Substitutions in a nanobody against a thioredoxin family protein

The target was a thioredoxin family protein from Cyanophyceae.

Target sequence: MVLSVSERTFTKEVLESQVPVLVNFEAPWCGLCHIIKPLLLQFKSQCGEEIKLVEVNADDNFKLSTTYRLKTLPTLLLIQNGIVRKRLEGFRGREDFFAALSEIKDSYTNLPRTYNSTERRLKATTL

Starting nanobody, numbered sequentially along the chain: QVKLEESGGGSVQAGGSLRLSCAASGHTFSDYQMGWFRQVPGKEREGVARIFSRSGSTWYADSVRDRFTISQDNAKNTVYLQMNSLKLEDTAIYYCTLGEDITVFNPDGAYVWGQGTQVTVSS

Here is the predicted structure of the unmutated complex.
Amino acid sequence: MVLSVSERTFTKEVLESQVPVLVNFEAPWCGLCHIIKPLLLQFKSQCGEEIKLVEVNADDNFKLSTTYRLKTLPTLLLIQNGIVRKRLEGFRGREDFFAALSEIKDSYTNLPRTYNSTERRLKATTL
Amino acid sequence: QVKLEESGGGSVQAGGSLRLSCAASGHTFSDYQMGWFRQVPGKEREGVARIFSRSGSTWYADSVRDRFTISQDNAKNTVYLQMNSLKLEDTAIYYCTLGEDITVFNPDGAYVWGQGTQVTVSS
Repeated sequence: MVLSVSERTFTKEVLESQVPVLVNFEAPWCGLCHIIKPLLLQFKSQCGEEIKLVEVNADDNFKLSTTYRLKTLPTLLLIQNGIVRKRLEGFRGREDFFAALSEIKDSYTNLPRTYNSTERRLKATTL
Repeated sequence: QVKLEESGGGSVQAGGSLRLSCAASGHTFSDYQMGWFRQVPGKEREGVARIFSRSGSTWYADSVRDRFTISQDNAKNTVYLQMNSLKLEDTAIYYCTLGEDITVFNPDGAYVWGQGTQVTVSS
């Protein structure tokens, strides 16, 4: 189950969080957002309490959409200690989205096998 | 018009202390954050410390943790950075920032920036 976050709750739930937060900016009209939702739920299940997953409706939260300069949906931000560590956007489909999530999972697990890191073809921005 | 007035910079020997102050005026944010970035010439600005006005929640860069303390006086719209056990590598221009509470604490965040105050630590 994914916590829905608004302008009112963003600071507490995301910026003040004690664990890294993966923020999914989405909207009801966004077809790709619906397609990736099962992958996000699987990712949450795999990461347990090491990463917090939240979603923000970009249509209902204009201040957040403007502040974070959203261009496409979905847009994912990995935020740790109130600082954007990765920005993932411009997804073309399920496969590049899965690759992006796998990379994040590798950063937060002790698993000995690496996922195929040569498959990172999304524009990941570390700030 | 929003203004940030920084003070307290200067020169000090390694191991010494300085206290920076930043007074904010003219802003209309209900909930806000204030903080400090620093910049060594030729390098990118890096976050030093930040405080949220409503909760008082703080964050510190690893390089300054346990040596620097950020605090606030909401009655004066002022934040302070107490800098103890200063090292040569703390030499930089220190910038105060003010932003809405929802702003990330990255250098490219939507901030009002102070003019900067020089801190020089010498051996």

Nothing here was measured; all structures and outcomes are computed predictions.

Step 1 made the substitution I102S in the binder's CDR3. I102 had rested against target K63, L64 and T67, with a backbone hydrogen bond to Y68. The variant was expected to be a far weaker binder than the starting design. It could not be placed reliably on the target, perhaps because a small polar serine cannot replace isoleucine's hydrophobic packing.

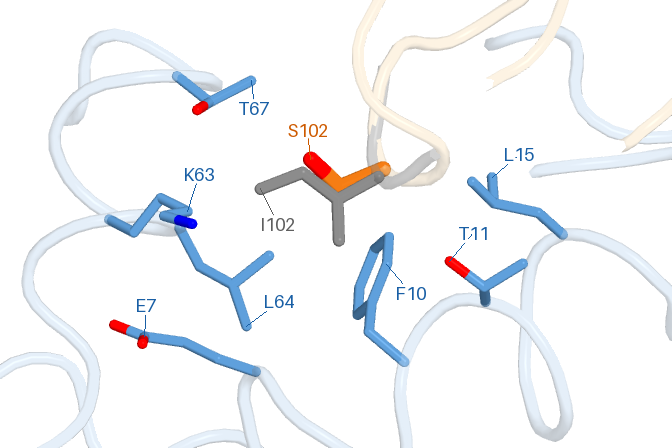
I102S overlaid on the earlier pose near target K63, L64 and T67, with the old side chain gray, the new one orange and target residues blue. Throughout, dashed lines are the polar contacts of just the one model drawn; the description keeps to bonds found in a majority of the models.

Step 2 replaced the same helix-facing isoleucine through I102A. Predicted binding was again far weaker than at the start, with no dependable pose. Since alanine is nonpolar, the common problem was probably lost bulk.

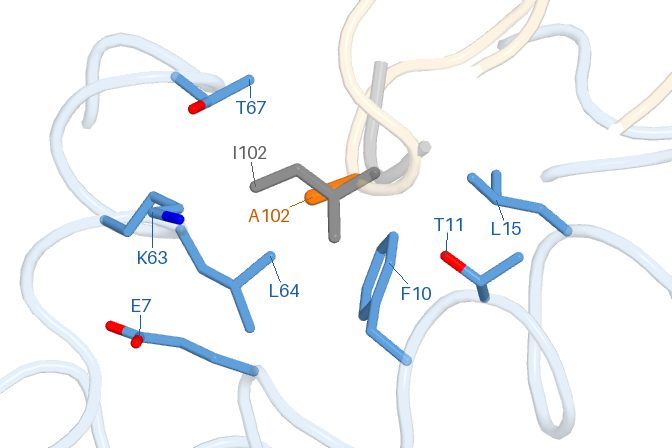
I102A overlaid on the earlier pose beside target K63, L64 and T67.

Step 3 tried F52V/I102R/D108S. Besides I102, this changed F52 of CDR2, which lay against target T11, L15 and E16, and D108 of CDR3, which had no stable contact. A weaker binder than the start was expected. The nanobody bound differently, with V52 on target W29, R102 hydrogen bonded to the backbone of target L73 and F91, and S108 grazing target R69, L70 and K71. Losing large hydrophobic side chains may have undermined the original site.

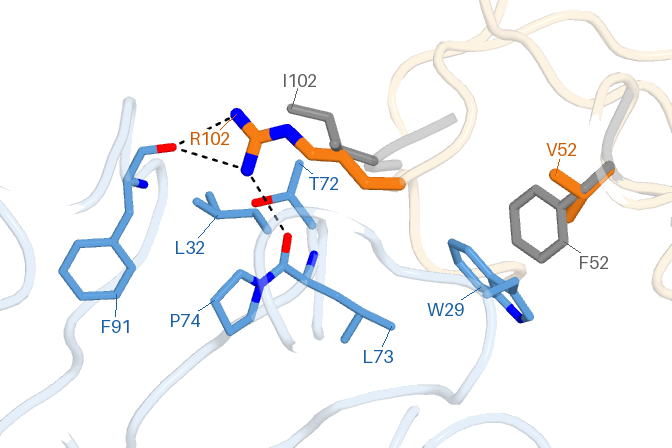
I102R and F52V near target W29, L73 and F91, with the old binder overlaid on the new pose.

Step 4 introduced W59F/V104A/N106S. In CDR2, W59 had touched target N81 and I83. In CDR3, V104 had touched target Y68 and V84, while N106 lay on target I83 and V84 and hydrogen bonded to the V84 backbone. This variant was expected to be a stronger binder and became the best design so far. F59 kept the tryptophan's partners, A104 sat against target Y68 and bonded to it through its backbone, and S106 had no lasting contact. Binder D108 gained a backbone hydrogen bond to target R69. Smaller side chains may have let CDR3 settle better, though this step alone could not assign credit.

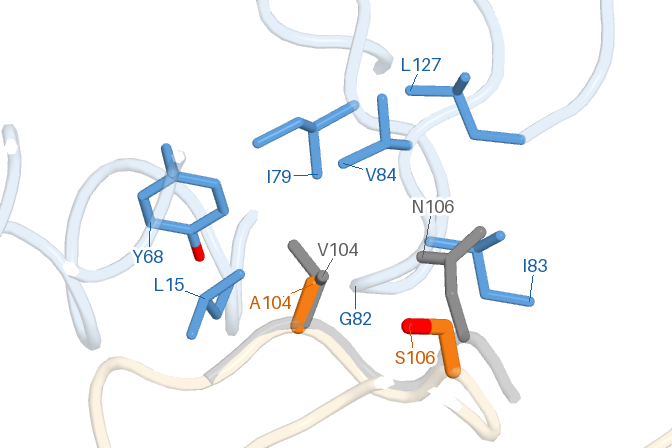
V104A and N106S beside target Y68, I83 and V84.

Step 5 applied E100V to this new design, at a CDR3 glutamate that leaned on target K63 and formed a salt bridge with it. Expected binding became far weaker. V100 only brushed target T67, suggesting that the pairing of opposite charges had mattered.

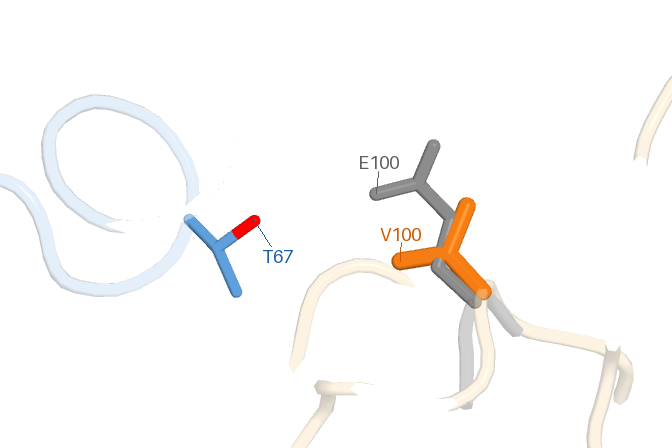
E100V near target T67, with the old binder overlaid on the new pose.

Step 6 combined F52V/S55T/F105L. F52 had covered target T11, L15 and E16, S55 in CDR2 had hydrogen bonded to target E16, and F105 in CDR3 had paired backbones with target G82. The model predicted a far weaker binder than the step 4 design. No reliable pose emerged, so contacts could not show which substitution was responsible.

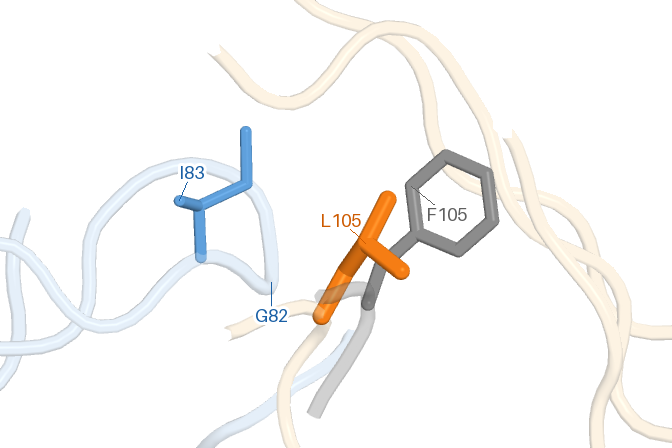
F105L beside target G82 and I83.

Step 7 tested F59W/A104V/A110E. F59 had touched target N81 and I83, A104 had engaged target Y68, and A110 in CDR3 had no regular partner. Compared with the best design so far, this was expected to bind far more weakly. W59 kept the same neighbors and E110 found none. V104 touched target Y68, I83 and V84 but lacked the backbone bond to Y68, a possible cause of the decline.

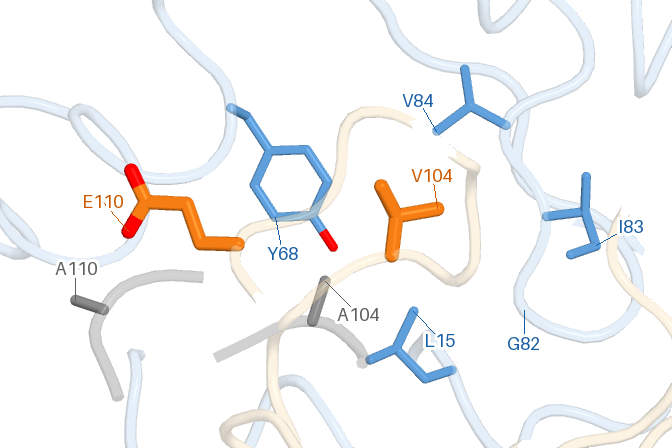
A104V and A110E, shown with target Y68, I83 and V84.

Step 8 made S57I/A104V/A110E, changing the same alanines along with S57, which lay against target E16 from CDR2. The expectation was a weaker binder than the step 4 design. I57 still met target E16 and V104 still met Y68, but the backbone bonds from binder position 104 to target Y68 and from binder D101 to target T11 were gone. Added hydrophobic bulk apparently did not compensate.

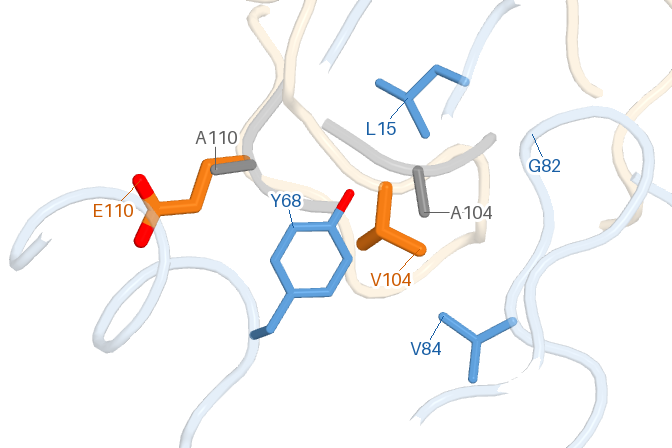
A104V and A110E, shown with target L15, Y68 and V84.

Step 9 brought in S55P/F59M/F105M, where the old residues had contacted target E16, N81 with I83, and G82, respectively. Far weaker binding was predicted than for the best design so far, and no trustworthy pose was found. Proline lacks serine's hydroxyl and restricts the backbone, but its effect could not be separated from the loss of the aromatic rings.

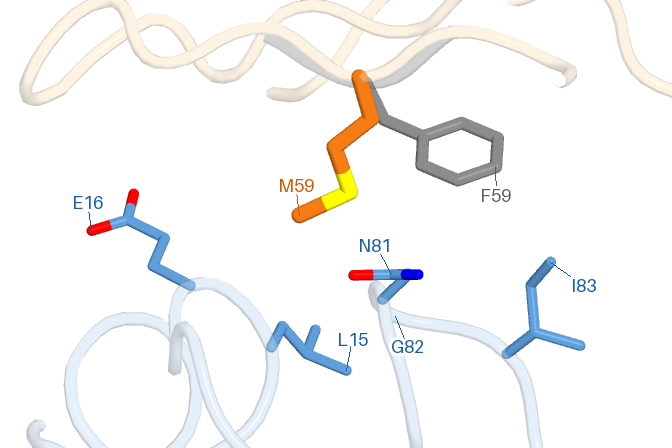
F59M overlaid on the earlier pose near target N81, G82 and I83.

Step 10 made A104V alone, at the alanine that touched target Y68 and bonded to it through its backbone. The result was expected to be a far weaker binder than the step 4 design. V104 lay against target L15 and G82 instead, and binder D108 lost its bond to target R69. This isolated the value of alanine here, probably because branched valine kept the loop's backbone away from Y68.

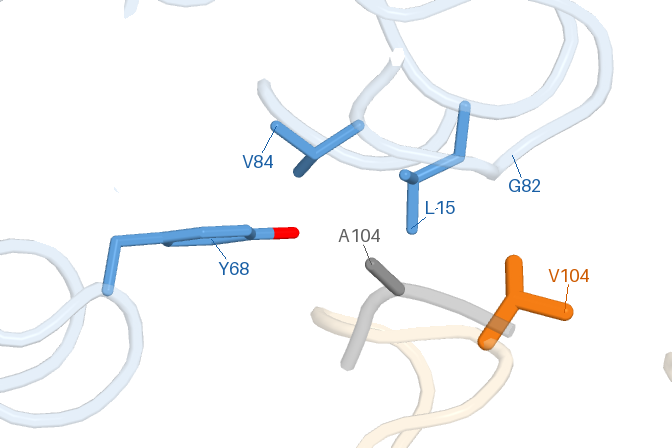
A104V among target L15, Y68, G82 and V84.

Step 11 tried R50Y/E100D/F105L. R50 in CDR2 had hydrogen bonded to the backbone of target L15, E100 had paired with target K63, and F105 with target G82. Predicted binding was far weaker than that of the best design so far. D100 retained the salt bridge, and L105 touched target I83 and bonded backbone to backbone with G82 and V84. However, Y50 had no steady partner, and binder D101 lost packing and a hydrogen bond at target T11. Those losses may have outweighed the gains.

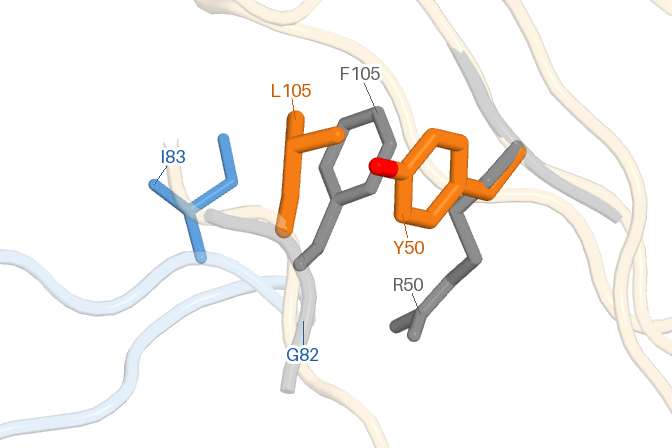
F105L and R50Y, shown with target G82 and I83, with the old binder overlaid on the new pose.

Step 12, F59L, replaced the ring that lay on target N81 and I83. A far weaker binder than the step 4 design was expected. L59 touched target N81 and G82. Binder D62 gained a salt bridge to target R85, while binder R65 reached target N81 and came near the like charge of R85. Meanwhile A104 lost target Y68 and F105 lost its bond to target G82, suggesting that the new contacts came at the expense of CDR3.

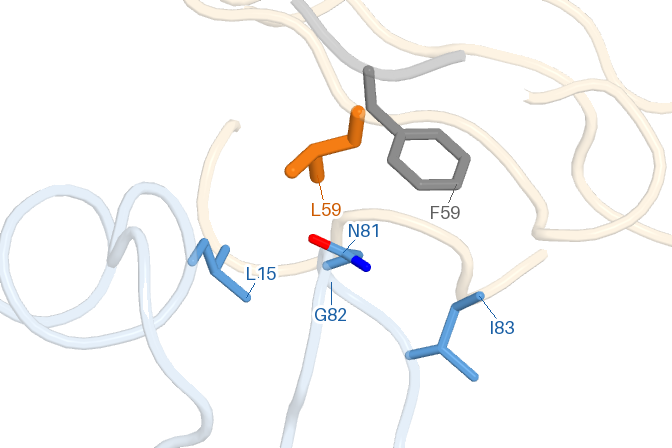
F59L beside target N81, G82 and I83.

Step 13 changed the same ring on target N81 and I83 through F59N. Expected to be a stronger binder, this variant replaced the step 4 design as the best design so far. N59 stayed against target N81 and hydrogen bonded to the backbone of L15, and binder F105 gained packing on target G82. Binder D101 lost a hydrogen bond to target T11 but kept its backbone one, and D108 lost its bond to target R69. A small amide probably suited this exposed backbone better than a hydrophobic group.

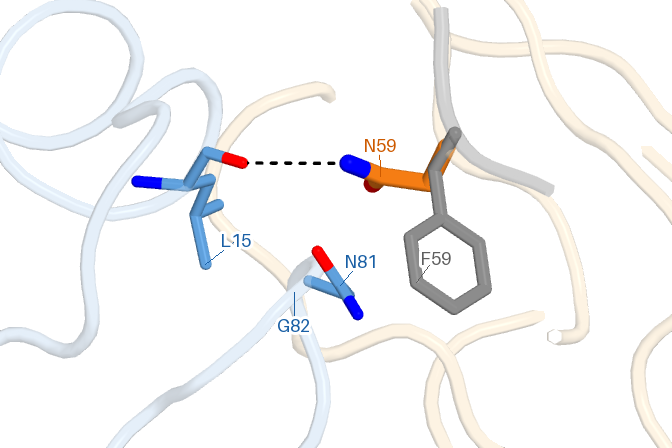
F59N near target L15, N81 and G82, with the old binder overlaid on the new pose.

Step 14 added A104L to that design, again at the residue whose backbone bonded to target Y68. The prediction was for weaker binding. L104 touched Y68 without that bond. Binder R50 and D101 gained hydrogen bonds to target G82 and T11, but the backbone bonds from D101 to T11 and F105 to G82 disappeared, and binder R65 approached target R85. Like valine, leucine seemed too bulky for the loop's preferred fit.

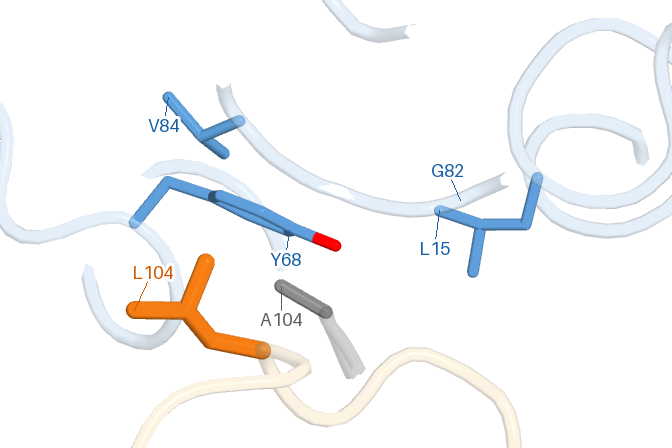
A104L among target L15, Y68, G82 and V84.

Step 15 made S55R at the serine that hydrogen bonded to target E16. Relative to the step 13 design, it was expected to be a far weaker binder. Although arginine might have paired with E16, the nanobody adopted another pose, with R55 on target W29. The long side chain may not have fitted the original site.

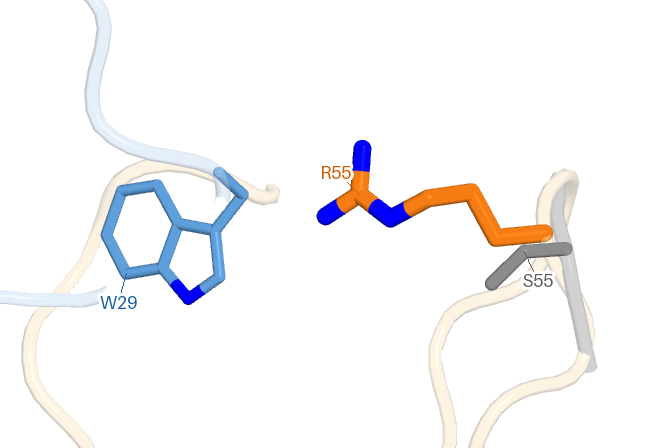
S55R near target W29, with the old binder overlaid on the new pose.

Step 16 tested D108N at an aspartate that only skimmed target R69. This was expected to bind more weakly than the best design so far. N108 made no lasting contact, although binder D101 regained a hydrogen bond to target T11. The contacts explained little, but a longer-range attraction to R69 may have been lost.

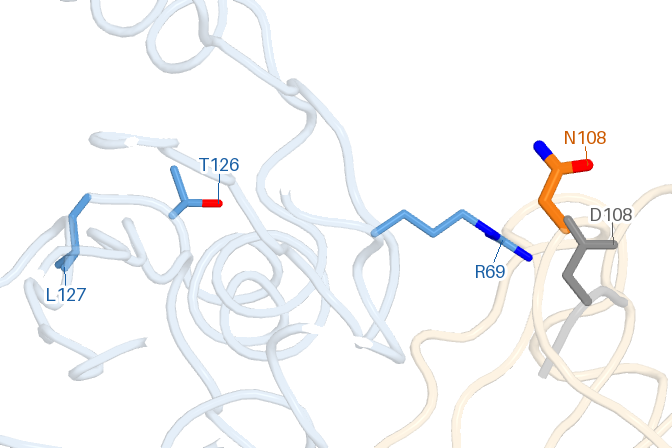
D108N near target R69, T126 and L127.

The best design overall came from step 13 and carried W59N/V104A/N106S. It was expected to be a far stronger binder than the start, and its interface was predicted with confidence.

Final sequence: QVKLEESGGGSVQAGGSLRLSCAASGHTFSDYQMGWFRQVPGKEREGVARIFSRSGSTNYADSVRDRFTISQDNAKNTVYLQMNSLKLEDTAIYYCTLGEDITAFSPDGAYVWGQGTQVTVSS

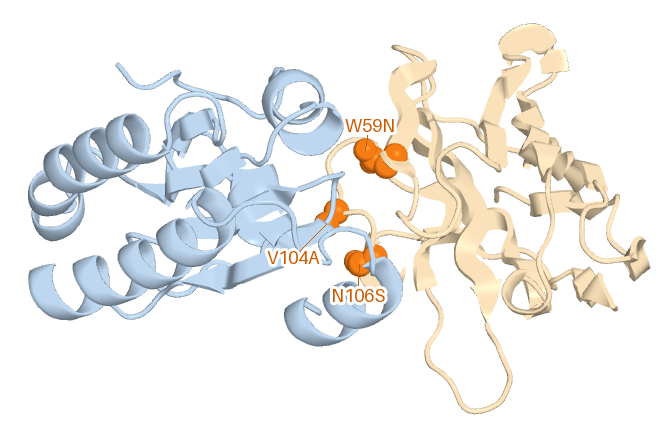
The final complex, with the target pale blue, the binder pale orange and the side chains that differ from the start as orange spheres.

Against this target, the predictions favored a CDR3 with bulky, hydrophobic I102 on target K63, L64 and T67, and acidic E100 beside K63. They favored a small alanine at binder position 104, in a loop held by backbone bonds from A104, D101 and F105 to target Y68, T11 and G82. In CDR2, the preferred design had aromatic F52 over target T11, L15 and E16, small serines at 55 and 57 beside E16, and polar N59 reaching the L15 backbone, although F52, S57 and F105 were never changed alone. On the binder, the predictions argued against shrinking position 102, enlarging 104, removing the negative charge at 100 or 108, and placing leucine at 59 or arginine at 55.